Designing a minibinder against an HPr family phosphocarrier protein

The target is an HPr family phosphocarrier protein from Pseudomonadota.

Target sequence: MNRCIRMVTIENKRGLHARASMAFVTLATAQPVELTVEKDGNTASGTSILDLMMLGAAKGDTISISAEGDGADGAVQALVALVEARFNEE

Starting binder sequence: SLKDRIKDIKEFKKLIKENPENEELSVLIKVLKEIAEKEKPSIYKALEKLEKGEDVENITDEEINEIYDLMDENDDEIDKKFLKEMKELRKKQ

Structure prediction before any mutation:
Amino acid sequence: MNRCIRMVTIENKRGLHARASMAFVTLATAQPVELTVEKDGNTASGTSILDLMMLGAAKGDTISISAEGDGADGAVQALVALVEARFNEE
Amino acid sequence: SLKDRIKDIKEFKKLIKENPENEELSVLIKVLKEIAEKEKPSIYKALEKLEKGEDVENITDEEINEIYDLMDENDDEIDKKFLKEMKELRKKQ
Repeated sequence: MNRCIRMVTIENKRGLHARASMAFVTLATAQPVELTVEKDGNTASGTSILDLMMLGAAKGDTISISAEGDGADGAVQALVALVEARFNEE
Repeated sequence: SLKDRIKDIKEFKKLIKENPENEELSVLIKVLKEIAEKEKPSIYKALEKLEKGEDVENITDEEINEIYDLMDENDDEIDKKFLKEMKELRKKQ
């Protein structure tokens, strides 16, 4: 069973606010595996806007994105790329 | 810009069409409608279509982009209202 985990730093000004979390959920829901996001020991489902916002991830914070199963590597990499693209915002 | 957002917009329309009973999306759209009514009335009908899951295919990419702009321009208010509404919903569950 494949397991993938990547650490990524939040670089957009607003962090995981409603729109960024919506963009994350939109992409995560299209993936063949479930994604988990973690910050400071707190976890969030990658398909819950509320869970993601409740992490309180701000610019400069590091989060982990993980998944298990077939397609985990591709799914994690896609979400990391979204974060690295600053959720297509400033 | 619309160009930077095109992929996200297409996936978002798909998400709405395929997940008509998603409580979090429904609450977010409701909050957006309340803000759009006063801040950007021109997209209110597009938000109604999203809320009801009706005629979603007829919502233009530009209209979705304007909804994204509304979210960026009203970030704090949206966050506060969304979190408040979701806190209330989770208390009932």

All structures and binding effects here come from prediction, not from laboratory measurement.

The first design changes L to E at position 25, Y to A at 68 and I to F at 78. Binder Y68 lies against target R19 and M22, while L25 and I78 graze target I49 and A18. The predicted grip loosens sharply. F78 settles against A18, but E25 and A68 have no lasting contact. Removing the ring probably leaves M22 less well covered.

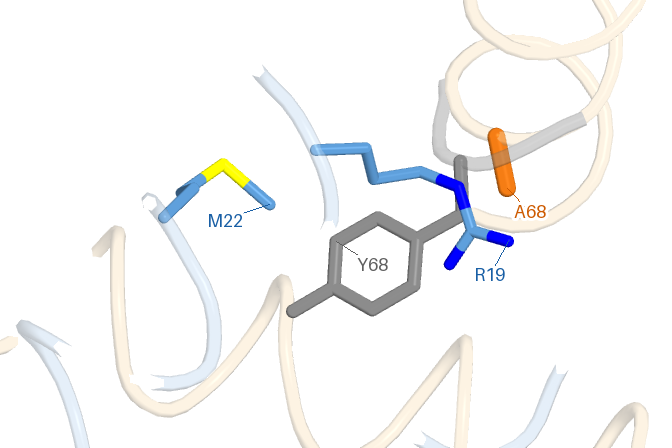
Y to A at position 68 near target R19 and M22, with the old side chain gray, the new one orange and target residues blue. The close-ups each come from a single predicted structure, whose polar contacts are dashed; a bond that most other predictions lack is treated as absent in the text.

Next come M to Y at position 71, L to D at 83 and R to K at 90. M71 touches target R19 and M22, L83 touches M53, and R90 touches L50 and pairs with D51. Introducing these substitutions greatly lowers predicted affinity. Y71 keeps its partners, but D83 leaves M53, and the salt bridges from binder positions 90 and 72 disappear. A carboxylate likely suits the hydrophobic patch around M53 poorly.

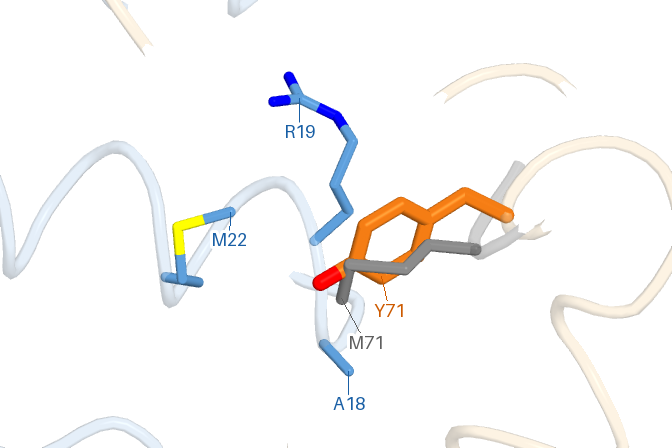
M to Y at position 71, with target A18, R19 and M22.

Another design has D to T at position 75, F to I at 82 and R to E at 90. D75 bonds with target R14 and H17, F82 covers I49, L50 and M53, and R90 pairs with D51. This variant is expected to lose much of its affinity. The model cannot place it reliably. Lost ring packing and repulsion between E90 and target D51 are both possible causes.

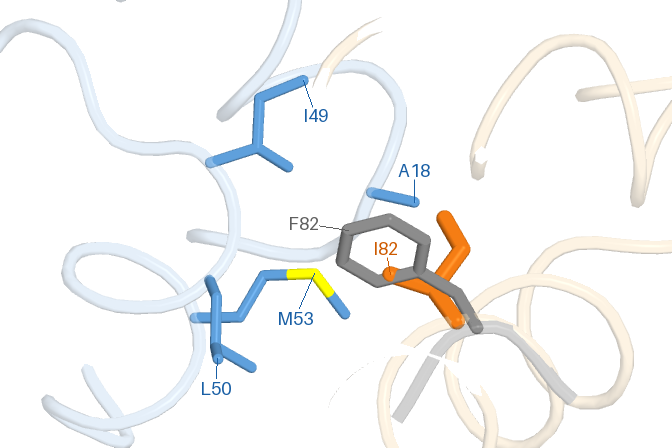
F to I at position 82, overlaid on the earlier pose, with target A18, I49, L50 and M53.

In the first helix, D becomes N at position 4, D becomes K at 8 and E becomes A at 11. D8 hydrogen-bonds to target N88, D4 brushes it, and E11 skims T26 and A30. For this binder, the combination severely hinders modelled binding. K8 reaches N88 without the hydrogen bond, and binder Y68 and M71 both lose target M22, which may weaken the hydrophobic centre of the interface.

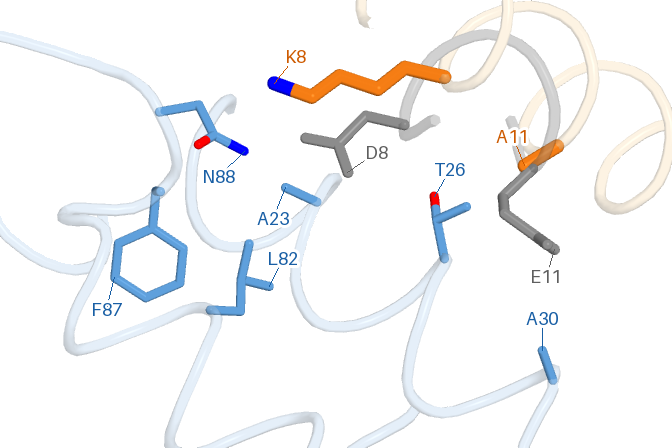
D to K at position 8 and E to A at 11, with target A23, T26, A30 and N88.

The next design takes D to M at position 8, L to F at 15 and L to I at 83. The old residues meet target N88, T26 and T29, and M53, respectively. With these, predicted binding comes out stronger than for the starting design. M8 rests against N88 without a hydrogen bond, I83 keeps M53, and F15 adds V25. Broader nonpolar coverage of that target helix is a plausible reason, though no substitution is isolated. All three carry forward in the best design so far.

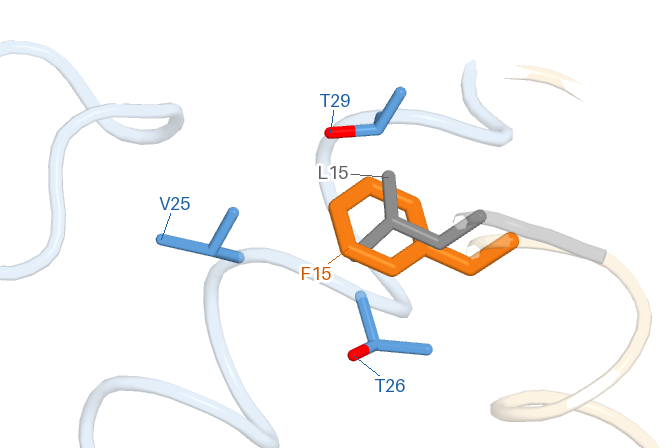
L to F at position 15, with target V25, T26 and T29.

That binder is altered by Y to F at position 68, D to N at 69 and D to H at 75. Y68 touches target M22, D69 has no regular partner, and D75 forms a salt bridge with R14 and a hydrogen bond with H17. The modelled grip tightens. F68 spans R19 and M22, and H75 lies against R14 and H17 without the old bonds. Binder D72 gains a hydrogen bond to H17, and binder R5 one to the N88 backbone. Ring packing and these new bonds may outweigh the losses. This becomes the best design so far, and its substitutions are kept.

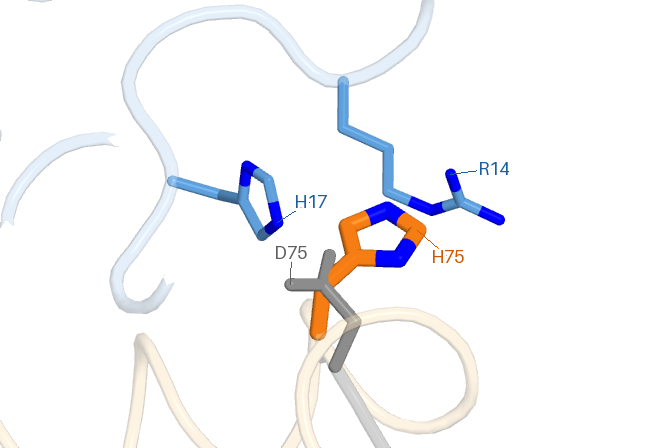
D to H at position 75, with target R14 and H17.

Then come E to M at position 11, E to A at 37 and K to A at 80. Only E11 reaches the target, lightly, at T26 and L27. Introducing these leaves predicted affinity about the same. M11 leans on L27, and binder M8 trades N88 for target A23, T26 and L82. The extra packing brings no evident gain, and the substitutions are not kept.

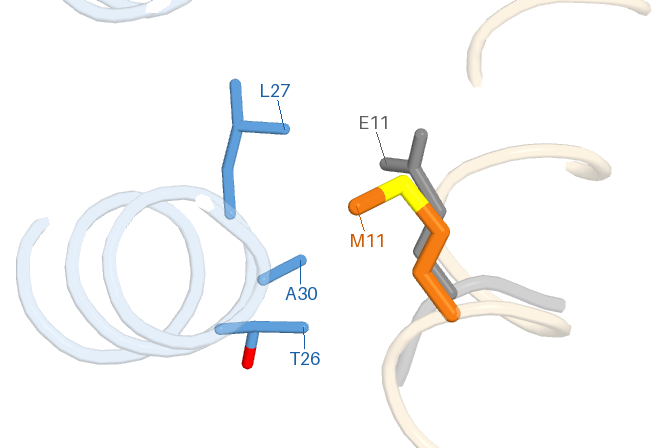
E to M at position 11, with target T26, L27 and A30.

E to M at position 11 returns alongside D to A at 4 and K to R at 13. E11 skims target T26 and L27, D4 brushes N88, and K13 has no lasting contact. The variant is predicted to lose affinity. M11 again meets L27, A4 stays near N88, and R13 finds no partner. The contacts do not explain the decline.

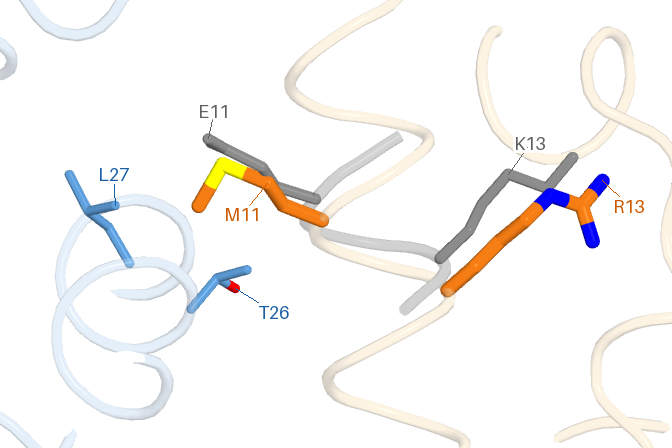
E to M at position 11 and K to R at 13, with target T26 and L27.

Another design uses F to L at position 12, E to D at 24 and D to A at 72. F12 touches target M22, E24 hydrogen-bonds to S48 and the I49 backbone, and D72 bonds with R14, H17 and R19. For this binder, the set strongly hinders computed binding. L12 keeps M22, but the shorter D24 loses S48 while still bonding to backbone, and A72 only grazes R14. Losing these polar anchors is the likely cost.

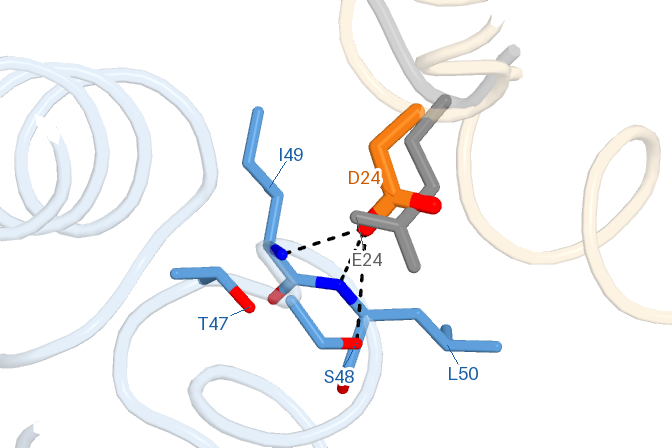
E to D at position 24, with target S48, I49 and L50.

In the fourth helix, H becomes F at position 75, I becomes Q at 83 and M becomes E at 86. H75 touches target R14 and H17, I83 touches L50, M53 and M54, and M86 touches L50. With these, predicted binding is far weaker than for the best design so far. F75 and binder D72 each lose a contact with H17, and Q83 loses M54. Polar Q83 and E86 probably match the greasy L50 surface badly.

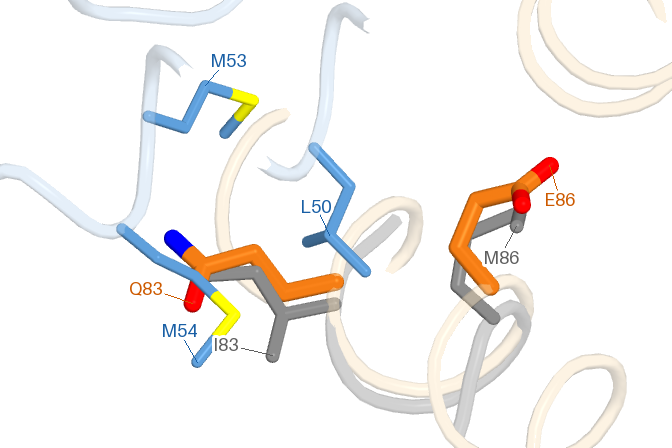
I to Q at position 83 and M to E at 86, with target L50, M53 and M54.

The binder is next altered by R to S at position 5, E to L at 24 and M to Q at 71. R5 bonds to the target N88 backbone, E24 to S48 and I49, and M71 touches A18, R19 and M22. Its computed grip loosens greatly. No dependable arrangement emerges. Leucine cannot make the hydrogen bonds of E24, which may be part of the cause.

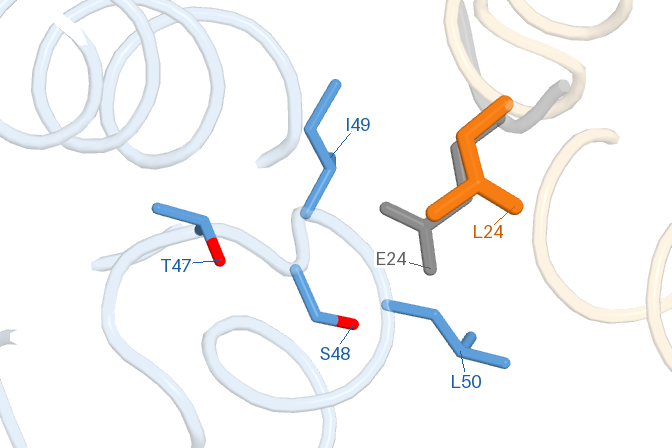
E to L at position 24, overlaid on the earlier pose, with target S48, I49 and L50.

Next are D to A at position 4, K to R at 10 and K to A at 91. D4 brushes target N88, and neither lysine has a steady partner. Introducing these roughly preserves predicted affinity. Contacts hardly change, as expected for peripheral positions, and the best design so far stands.

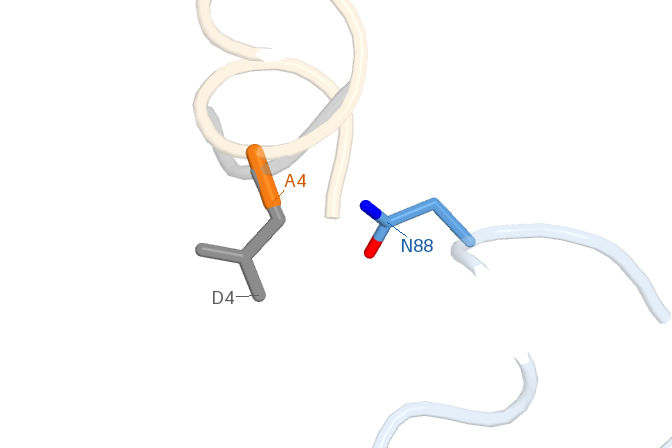
D to A at position 4, with target N88.

Another design has M to Y at position 8, F to W at 68 and D to E at 72. M8 touches target N88, F68 touches R19 and M22, and D72 bonds with R14, H17 and R19. This variant is expected to lose affinity. Y8 moves to A23 and T26, W68 loses M22, and E72 forms a salt bridge with R14 but gives up H17 and R19. The larger side chains seem to fit less well.

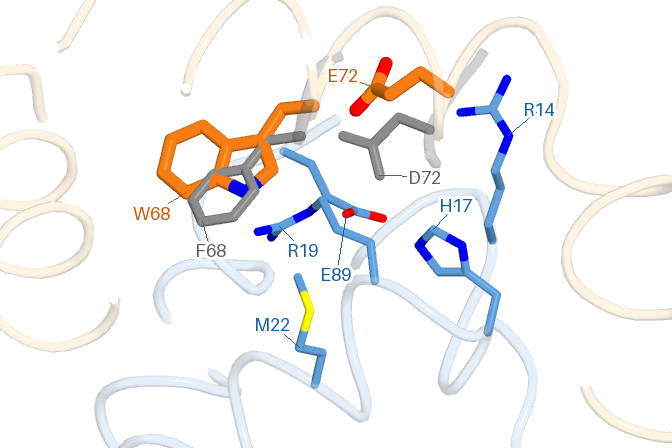
D to E at position 72 and F to W at 68, with target R14, H17, R19 and M22.

D to E at position 72 now joins D to T at 4 and E to K at 24. D4 brushes target N88, E24 holds S48 and I49, and D72 holds R14, H17 and R19. For this binder, the changes badly hinder predicted binding. It docks differently, with K24 at target M54 and E72 at M22. Lysine cannot accept the hydrogen bonds that glutamate does, which may help dislodge it.

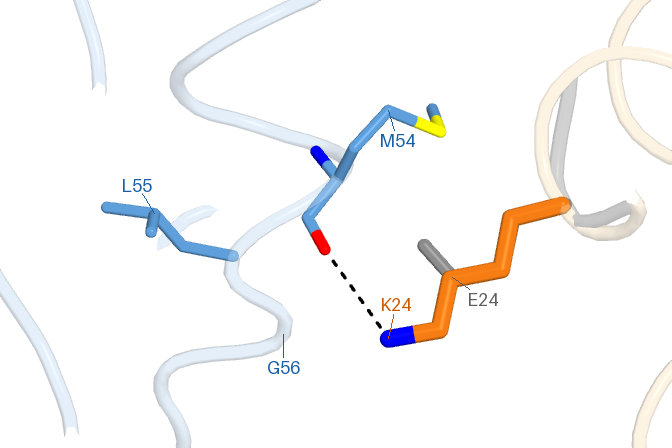
E to K at position 24, with the old binder overlaid on the new pose, near target M54, L55 and G56.

E to K at position 24 is also combined with D to P at 72 and D to G at 79. Besides the E24 and D72 bonds just described, D79 touches target H17 and M53 and hydrogen-bonds to the A18 backbone. With these, modelled binding comes out far weaker than for the best design so far. The placement is uncertain. The anchoring carboxylates are gone, and proline and glycine may also destabilize the fourth helix.

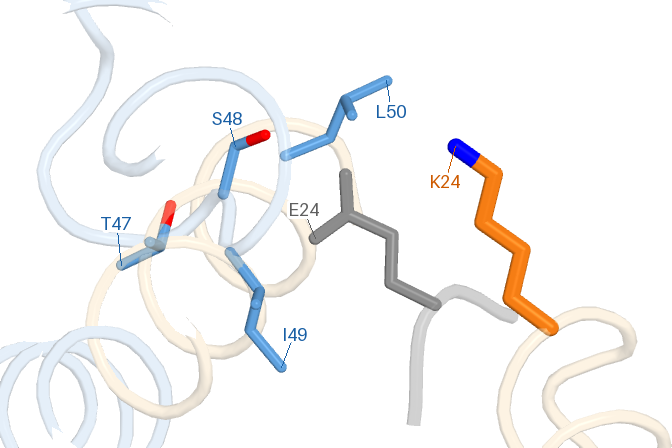
E to K at position 24, overlaid on the earlier pose, with target S48, I49 and L50.

The binder is altered by E to N at position 24, L to M at 28 and F to G at 68. E24 bonds to target S48 and I49, L28 touches M22, and F68 touches R19 and M22. The predicted grip becomes much looser. M28 keeps M22, but N24 misses S48 as D24 did, and G68 only grazes R19. Shorter reach and the missing ring probably both matter.

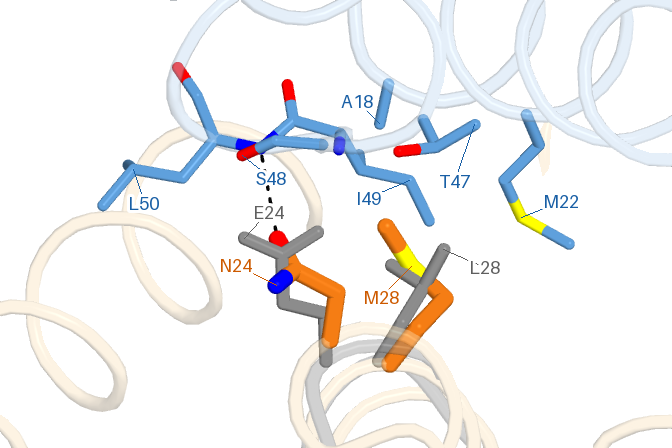
E to N at position 24 and L to M at 28, with target M22, S48, I49 and L50.

Another design takes N to S at position 19, M to Y at 71 and R to I at 90. Binder N19 skims target T29, M71 touches A18, R19 and M22, and R90 touches L50. Introducing these sharply lowers predicted affinity. No trustworthy complex is available to explain why. Y71 features in an earlier large loss too, so its rigid ring may fit poorly.

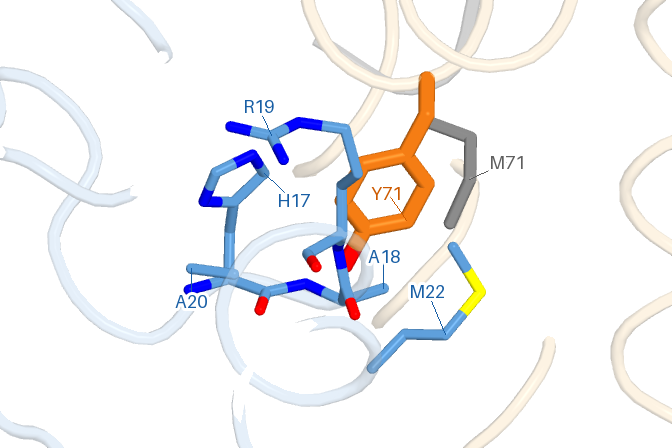
M to Y at position 71, overlaid on the earlier pose, with target A18, R19 and M22.

The best design overall carries M8, F15, F68, N69, H75 and I83. It is predicted to bind far better than the start, with a confidently modelled interface.

Final binder sequence: SLKDRIKMIKEFKKFIKENPENEELSVLIKVLKEIAEKEKPSIYKALEKLEKGEDVENITDEEINEIFNLMDENHDEIDKKFIKEMKELRKKQ

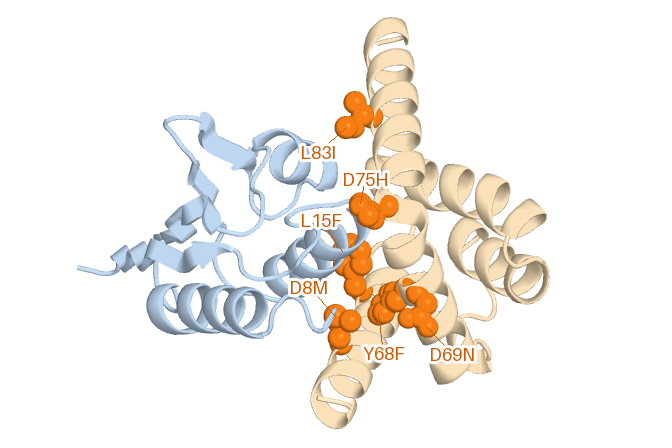
The final complex, with the target pale blue, the binder pale orange and side chains that differ from the start as orange spheres.

The predictions favor nonpolar cover on the exposed target helices, with the caution that every substitution is tested in company. Binder F12, L28, F68 and M71 surround target M22, F15 covers V25, T26 and T29, and M8 rests by N88. Binder F82, I83 and M86, joined by R90, cover the patch from I49 to M54. Polar anchors complete the interface: glutamate at 24 for target S48 and I49, aspartate at 72 for R14, H17 and R19, histidine at 75 against R14 and H17, and aspartate at 79 for the A18 backbone. The predictions argue against changing the length or charge of the acids at 24 and 72, putting polar residues at 83 or 86, using a tiny residue or tryptophan at 68, or replacing methionine at 71.